Student: What does the starting design look like, and how does it sit on its target, the TRAM domain-containing protein from Methylogaea oryzae?

Target: MAQLTERPEMGTRIRVIAAGKYQGWTGYVAGPSYIPGEEAYVKVRVSKSAASGLQEIKVAWAAGLEKLEEAR

Starting antibody Fv: VH: EVQLQQSGPGLVKPSQTLSLTCAISGDSVSSSSISWNWIRQSPSRGLEWLGRTYYRSRWHNDYAVSVKSRITINPDTSKNQFSLQLNSVTPEDTAVYYCARGIELVGLNGEYIVIDVWGQGTMVTVSS VL: QAVVTQPASVSGSPGQSITISCTGTSSVLGPHTPVSWYQQHPGKAPKLIIYENNRRPSGISYRFSGSKSGNTASLTISGLQAEDEANYYCSSYNGKISFGGGTKVTVL

Modelled complex:
Amino acid sequence: MAQLTERPEMGTRIRVIAAGKYQGWTGYVAGPSYIPGEEAYVKVRVSKSAASGLQEIKVAWAAGLEKLEEAR
Amino acid sequence: EVQLQQSGPGLVKPSQTLSLTCAISGDSVSSSSISWNWIRQSPSRGLEWLGRTYYRSRWHNDYAVSVKSRITINPDTSKNQFSLQLNSVTPEDTAVYYCARGIELVGLNGEYIVIDVWGQGTMVTVSS
Amino acid sequence: QAVVTQPASVSGSPGQSITISCTGTSSVLGPHTPVSWYQQHPGKAPKLIIYENNRRPSGISYRFSGSKSGNTASLTISGLQAEDEANYYCSSYNGKISFGGGTKVTVL
Repeated sequence: MAQLTERPEMGTRIRVIAAGKYQGWTGYVAGPSYIPGEEAYVKVRVSKSAASGLQEIKVAWAAGLEKLEEAR
Repeated sequence: EVQLQQSGPGLVKPSQTLSLTCAISGDSVSSSSISWNWIRQSPSRGLEWLGRTYYRSRWHNDYAVSVKSRITINPDTSKNQFSLQLNSVTPEDTAVYYCARGIELVGLNGEYIVIDVWGQGTMVTVSS
Repeated sequence: QAVVTQPASVSGSPGQSITISCTGTSSVLGPHTPVSWYQQHPGKAPKLIIYENNRRPSGISYRFSGSKSGNTASLTISGLQAEDEANYYCSSYNGKISFGGGTKVTVL
């Protein structure tokens, strides 16, 4: 199970595992979701491939993200 | 805090174009993960989503099938606003019109939109 | 015509619990389609009270709870109070936003 047990910190590298358009996209945590009183979502910047641009989305981190190992 | 302020005429004659504007404060019309929606409400049809505009690498529009042939929703980045134009109106278009901010969320089962901020509403009557 | 069906009205006495149903086809309100609920007092814009079936935005009373099973979502208001008298709308998203026909809640 790739489920995170706590809200990931800014800069954490992640893959989107939530179903839908962004599934499999990779990127990093860019900050809190800014949904008042809601800790279940984080803002991430992700792309489909290295050649495409980053998109900023709000994702349920516990069920929708998995952490990637640090890479250069 | 995000606030939406609507403006536009409340009386429109049949066959004319209904035009409304929504001014945004506390957010940007081009904000990521945000869509800008028009929703109307009448006693006979209740709440009815009309469409949205949003920025994802370029501007996109999605419109309800019921009005798709008559509706245009445009952003105005210089004024931080978005507008509604509904052509060829009839008395069936009489309603309270709301602009609304939609937040795109990616949950376990995919993307969805939640409407978290609504404008004050504009009563539009279509009558001779 | 509403694609999502709600009862026209529900009533209860102060302190009681009431439940409002919201039902649709699998294409509009299937098992994996998230549901939101909006409260609207007369003369005012709707207000978000529940999203993603059962999550409460900040500032929404714990008396409001939501659930979903199959093609049916439910809103429960416990400890009914006079200020809960309003119209309640469910909403679903499947590329487009759909609203139920609304339920008028009357507090007796």

Tutor: All structures and outcomes here are computed predictions, not assay measurements. Numbering runs sequentially along each chain, without an antibody numbering scheme.

CDR-H3 makes most of the contacts. Heavy Val106 pairs its backbone with target Lys58 and Ala60, heavy Leu105 rests beside it, and heavy Leu108, Gly110 and Glu111 hydrogen-bond to the target loop from Ala19 to Lys21. On the flanks, heavy Ser32 and Ser33 bond to target Glu56, while light Tyr51 and Glu52 bond to target Glu38 and Tyr41, respectively.

Student: Heavy Glu104 only grazes target Tyr22 and Lys58. What does E104K do?

Tutor: It scores far below the starting design and cannot be placed reliably on the target. Reversing the charge near target Lys58 may turn attraction into repulsion.

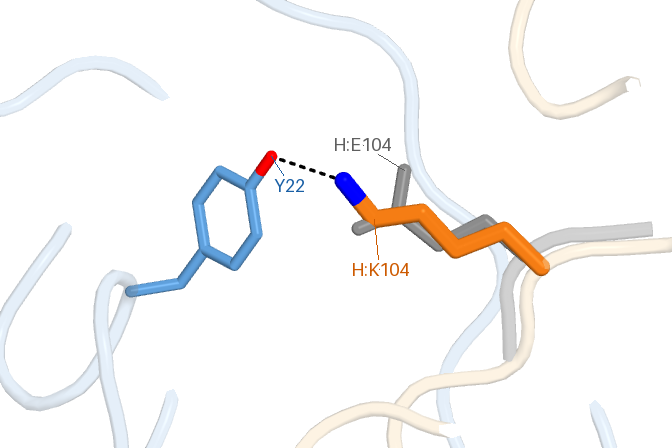
Heavy E104K near target Tyr22, with the old side chain gray, the new one orange and target residues blue. Dashes in these pictures mark polar contacts in a single prediction; only those that persist from model to model count as bonds in the text.

Student: What about heavy I34D+N109W+E111N? Ile34 brushes target Lys58 and Asn109 brushes target Ala19. Glu111 lies against target Gly20, Lys21 and Tyr22, bonding to the Lys21 backbone.

Tutor: This design is expected to reduce affinity sharply, and its binding mode is uncertain. Shortening Glu111 could sacrifice those loop contacts, but any of the three mutations might be responsible.

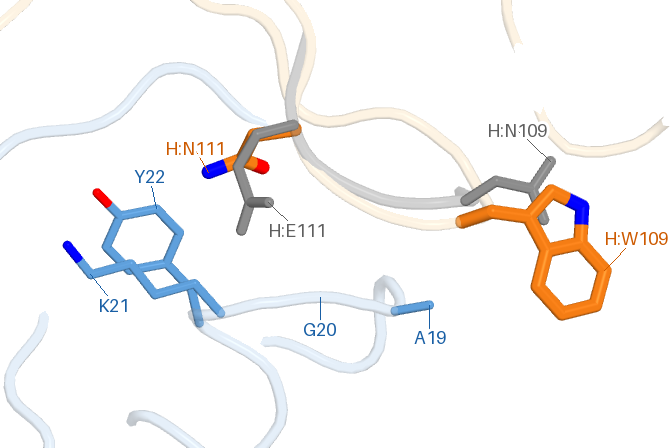
Heavy E111N and N109W, overlaid on the earlier pose, with target Ala19, Gly20, Lys21 and Tyr22.

Student: Heavy Leu108 touches target Ala63 and shares a backbone hydrogen bond with target Ala19. How does L108R fare?

Tutor: It is inferior to the starting design by the score. No dependable pose emerges, so the contacts offer no explanation.

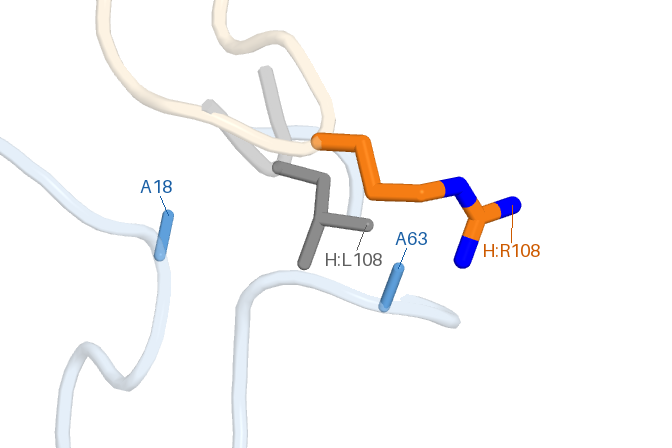
Heavy L108R, overlaid on the earlier pose, beside target Ala18 and Ala63.

Student: And heavy L105A, where the leucine nestles against target Ile35, Tyr41 and Lys58?

Tutor: A large drop in affinity is expected, with no clear placement. Alanine's single methyl group probably cannot cover the nonpolar surface formed by the isoleucine, the tyrosine ring and the lysine's carbon chain.

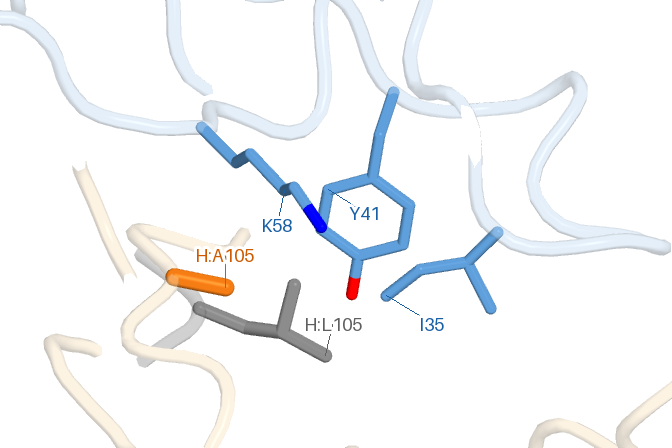
Heavy L105A with target Ile35, Tyr41 and Lys58.

Student: Besides its backbone pairing, heavy Val106 presses against target Tyr22, Ile57 and Val59. What happens with V106Q?

Tutor: That scores far below the starting design, and the pose becomes unreliable. A flexible, polar glutamine is probably a poor match for this hydrophobic patch, whereas valine suits both the patch and a strand-like backbone.

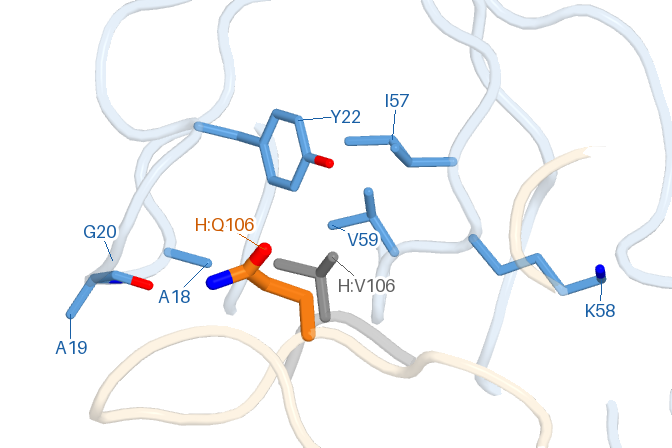
Heavy V106Q, overlaid on the earlier pose, among target residues including Tyr22, Ile57, Lys58 and Val59.

Student: Heavy Tyr112 hydrogen-bonds to target Tyr41. What comes of removing its hydroxyl with Y112F?

Tutor: The mutation is expected to enhance affinity, and this design becomes the current lead. Phenylalanine loses the bond and only skims target Tyr41, so the contacts do not explain the gain. Perhaps the hydroxyl cost more to strip of water than its bond repaid.

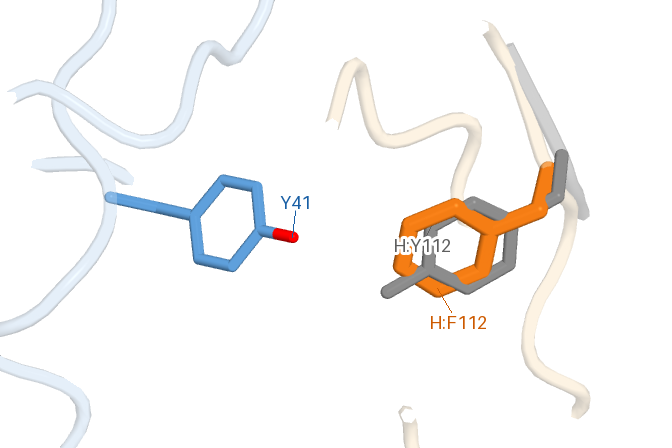
Heavy Y112F beside target Tyr41.

Student: How about heavy G107E+E111V with light Y51L? Gly107 lightly touches target Ala18, Ala19, Tyr41 and Ala60, Glu111 holds the target's Lys21 loop, and Tyr51 bonds to target Glu38.

Tutor: By the score it is far inferior to the current lead, and no trustworthy pose remains. Glutamate may crowd the glycine's space, while valine and leucine lack hydrogen-bonding side chains. Their separate effects are unknown.

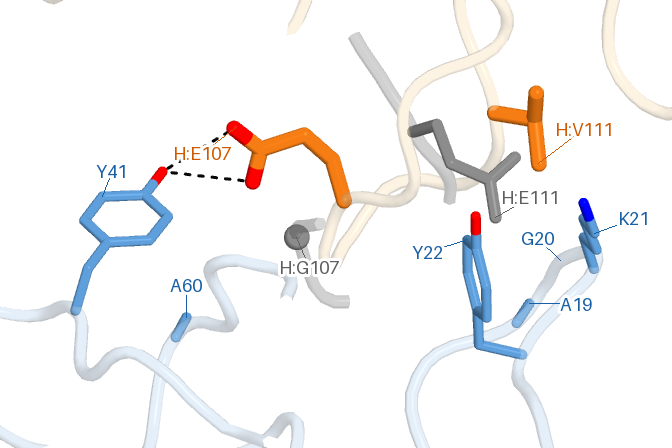
Heavy E111V and G107E with target Ala19 through Tyr22, Tyr41 and Ala60.

Student: In the current lead, heavy Leu108 still meets target Ala19 and Ala63. What does L108K give?

Tutor: It scores far below the current lead. The model cannot settle on a placement, which leaves the cause open.

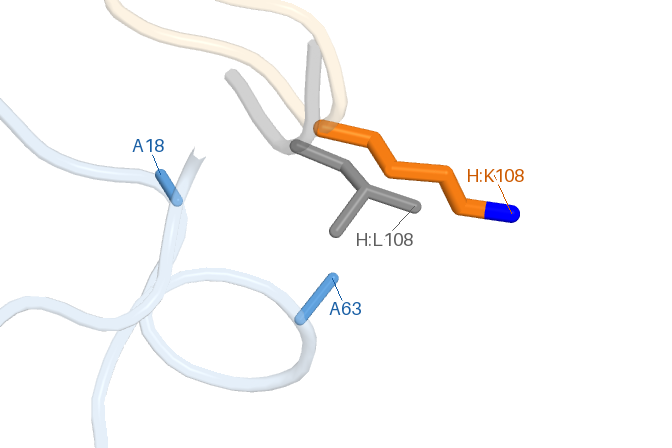
Heavy L108K, overlaid on the earlier pose, near target Ala18 and Ala63.

Student: What of heavy S57G+V106H with light E52D? Ser57 grazes target Gln55, Val106 occupies the hydrophobic patch, and Glu52 bonds to target Tyr41.

Tutor: Together they are expected to reduce affinity. Heavy His106 keeps the patch contacts and backbone pairing and also leans on target Lys58. Light Asp52 keeps its bond, while heavy Gly57 has no lasting contact. However, heavy Arg56, Gly110 and Glu111 lose their hydrogen bonds to target Tyr22, Ala19 and Lys21, respectively. The bulkier histidine may displace that loop, though it is not tested alone.

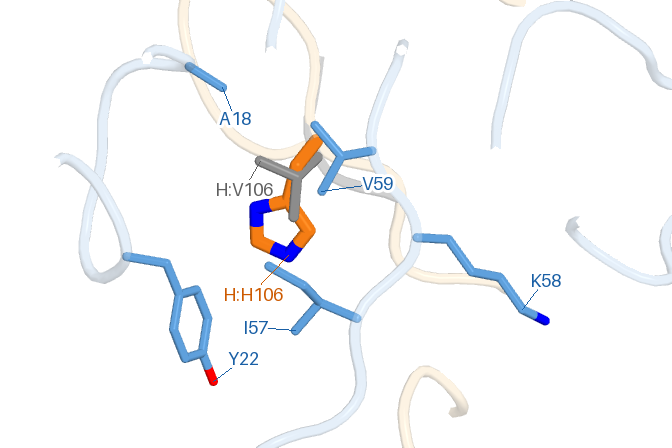
Heavy V106H with target Ala18, Tyr22, Ile57, Lys58 and Val59.

Student: Light Arg55 just reaches target Glu38, Ala40 and Tyr41. How does R55L compare?

Tutor: It scores below the current lead. Leucine still brushes target Ala40 and Tyr41 but misses Glu38, and contact with target Pro36 shifts from light Ser58 to light Tyr51 and Pro57. Losing a positive charge near the acidic target Glu38 is a plausible cause.

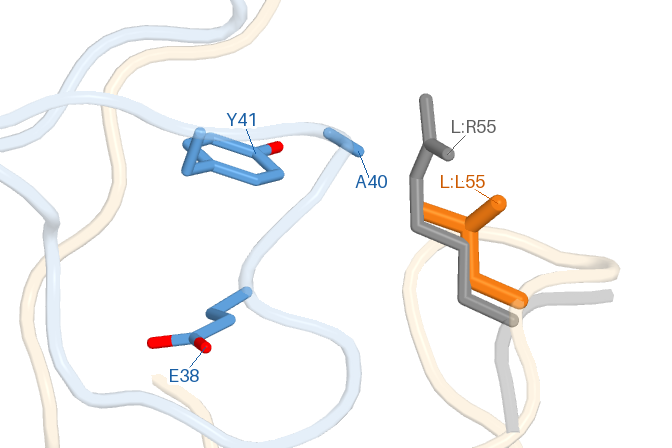
Light R55L with target Glu38, Ala40 and Tyr41.

Student: And heavy L108W, putting a large ring where leucine meets target Ala19 and Ala63?

Tutor: That design is inferior by the score. Tryptophan retains the backbone bond to target Ala19 and the contact with Ala63, so the extra bulk finds no new partner. The contacts do not show why it loses ground.

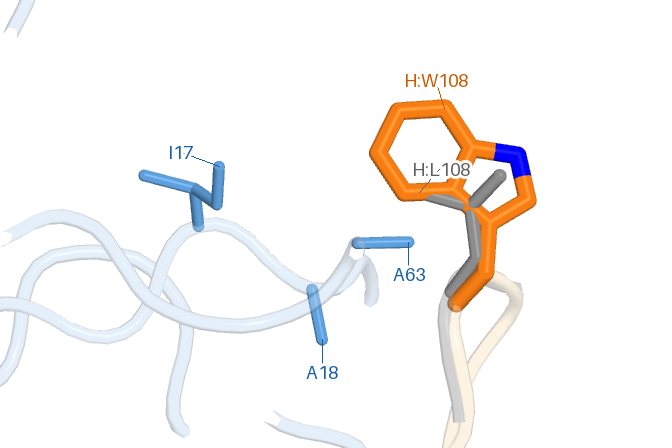
Heavy L108W near target Ile17, Ala18 and Ala63.

Student: What about heavy V29I+R56N+N109Y? Val29 has no regular target contact, Arg56 bonds to target Tyr22 and lies along Gln55, and Asn109 brushes target Ala19.

Tutor: It scores above the current lead and replaces it, so all three mutations join Y112F. Heavy Asn56 now hydrogen-bonds to target Gln55, while heavy Ile29 and Tyr109 contact the target as little as their predecessors. A compact amide may suit the glutamine, and removing a positive charge near target Lys21 could help, but no single mutation can take the credit.

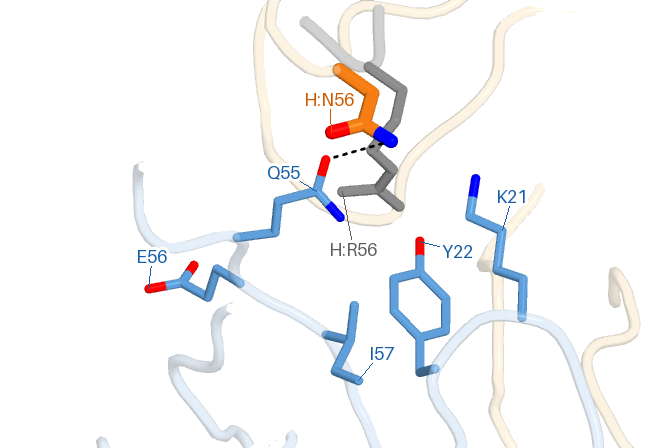
Heavy R56N with target Lys21, Tyr22, Gln55, Glu56 and Ile57.

Student: How does heavy S32Y+N56Q+G110Y do? Ser32 bonds to target Glu56, Asn56 to target Gln55, and the Gly110 backbone to target Ala19.

Tutor: It is expected to reduce affinity greatly. Heavy Tyr32 rests on target Glu56 without bonding, heavy Gln56 switches to target Lys21 and Tyr22, and heavy Tyr110 loses the backbone bond. Heavy Val106 also slips off target Ile57, and heavy Glu111 off target Gly20. Larger residues may disturb the close fit, but the blame cannot be divided.

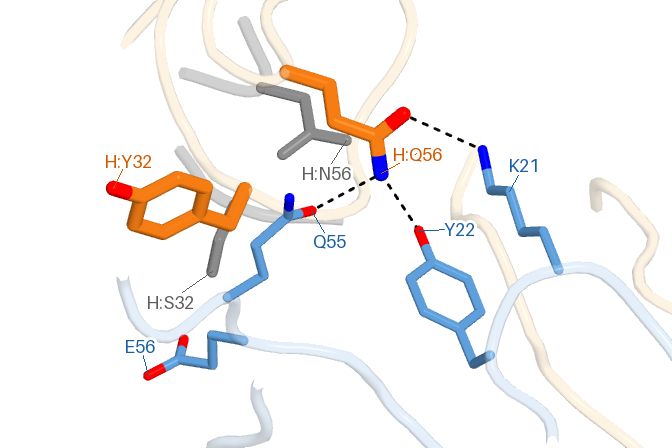
Heavy N56Q and S32Y with target Lys21, Tyr22, Gln55 and Glu56.

Student: What does heavy L108K do in this current lead, where leucine has the same contacts with target Ala19 and Ala63?

Tutor: Here it is superior by the score and is carried forward. Lysine keeps both contacts, its carbon chain presumably standing in for leucine, and nothing new explains the gain. The same mutation scored far below its parent before heavy V29I+R56N+N109Y, so background appears to matter. Perhaps the neighboring tyrosine or the removal of arginine's charge makes lysine acceptable.

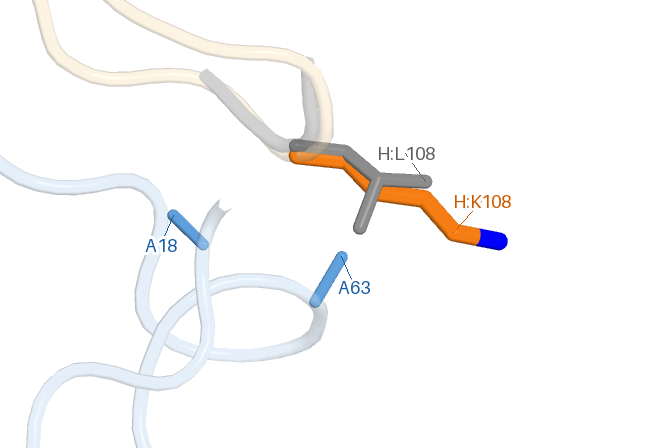
Heavy L108K beside target Ala18 and Ala63.

Student: Light Thr33 makes no consistent contact with the target. Does T33I matter?

Tutor: It scores about level with the current lead, which stays. Isoleucine does not engage the target either, which probably explains the tie.

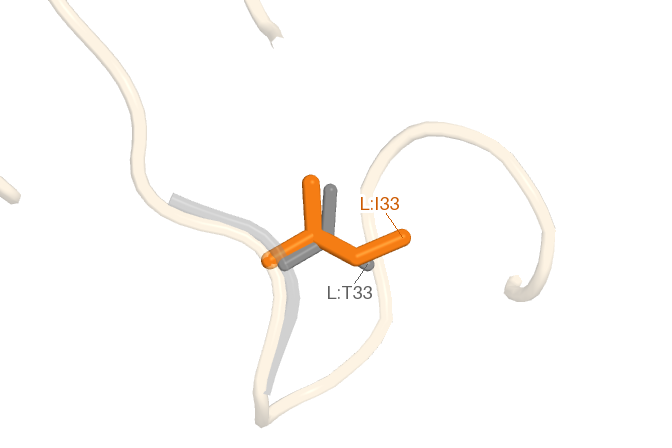
Light T33I, with no target residue close enough to draw.

Student: And heavy V106I+Y109N with light P31R? Val106 sits on the hydrophobic patch, Tyr109 skims target Ala19, and Pro31 is away from the interface.

Tutor: The combination is inferior by the score. Heavy Ile106 keeps valine's contacts and adds packing against target Lys58, heavy Asn109 still skims Ala19, and light Arg31 finds no partner. Meanwhile heavy Glu111 stops resting against target Lys21 and Tyr22. As with histidine, a larger residue at heavy 106 may nudge the loop, though either other mutation could be the cause.

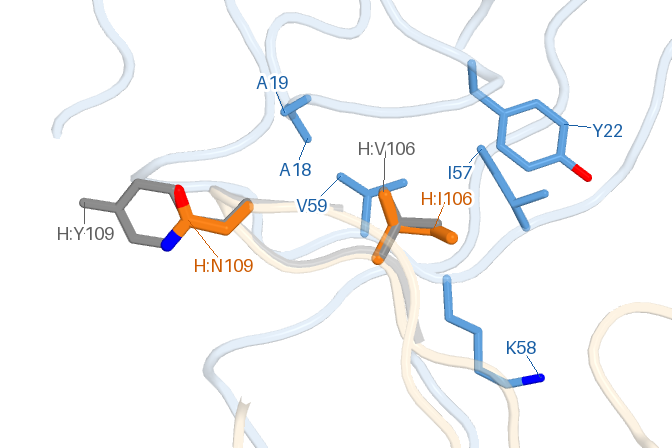
Heavy V106I and Y109N with target residues including Ala19, Tyr22, Ile57, Lys58 and Val59.

Student: What about light P31A alone, replacing that same noncontacting proline?

Tutor: Predicted affinity is essentially unchanged, and the current lead stands. Alanine also stays clear of the target, suggesting that the proline ring matters little.

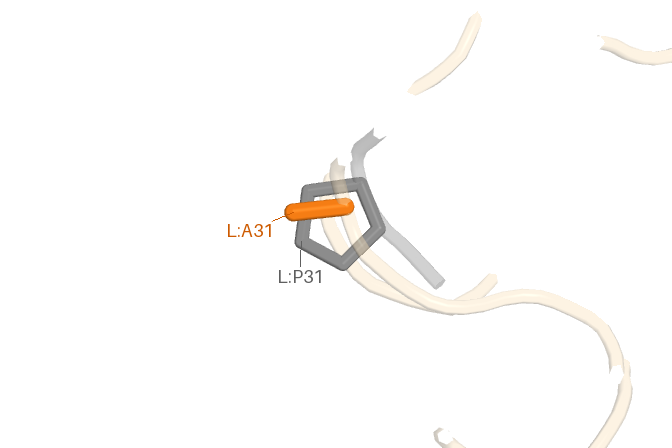
Light P31A, with no target residue near enough to show.

Student: Which design comes out best overall?

Tutor: The one with heavy V29I+R56N+L108K+N109Y+Y112F and the original light chain. It scores far above the start, and its interface is predicted with confidence.

Final design: VH: EVQLQQSGPGLVKPSQTLSLTCAISGDSISSSSISWNWIRQSPSRGLEWLGRTYYNSRWHNDYAVSVKSRITINPDTSKNQFSLQLNSVTPEDTAVYYCARGIELVGKYGEFIVIDVWGQGTMVTVSS VL: QAVVTQPASVSGSPGQSITISCTGTSSVLGPHTPVSWYQQHPGKAPKLIIYENNRRPSGISYRFSGSKSGNTASLTISGLQAEDEANYYCSSYNGKISFGGGTKVTVL

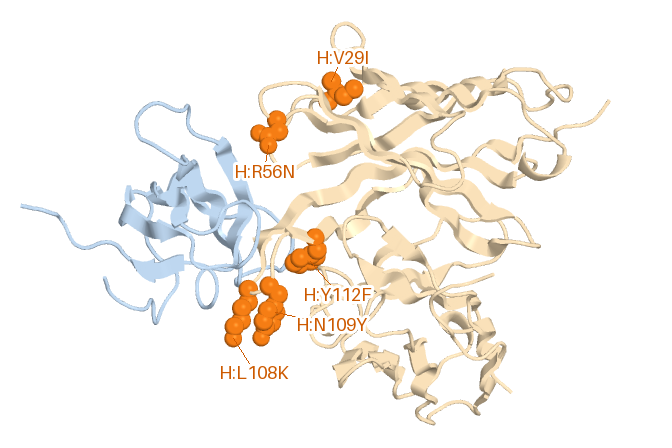
The whole final complex, with the target pale blue, the binder pale orange and side chains that differ from the start as orange spheres.

Student: So what does this target want from a binder?

Tutor: The predictions favor a CDR-H3 with a hydrophobic center and intact backbone hydrogen bonds. Heavy 105 wants leucine's reach across target Ile35, Tyr41 and Lys58. Heavy 106 does best as a compact valine against target Tyr22, Ile57 and Val59. Heavy 104 prefers glutamate to lysine, and heavy 112 prefers phenylalanine to tyrosine. Lysine at heavy 108 is favored only in the background containing heavy Ile29, Asn56 and Tyr109.

Around that center, the best design keeps heavy Gly107, Gly110 and Glu111 by the target's Ala19 loop, small polar residues at heavy 32, 33 and 56 facing target Glu56 and Gln55, and light Tyr51 and Glu52 bonded to target Glu38 and Tyr41. Evidence for these is weaker, since none is changed alone.

The predictions argue against shrinking heavy Leu105, making heavy 106 polar, placing arginine or tryptophan at heavy 108, swapping light Arg55 for leucine, and combinations that loosen the hold on the target loop from Ala19 to Tyr22.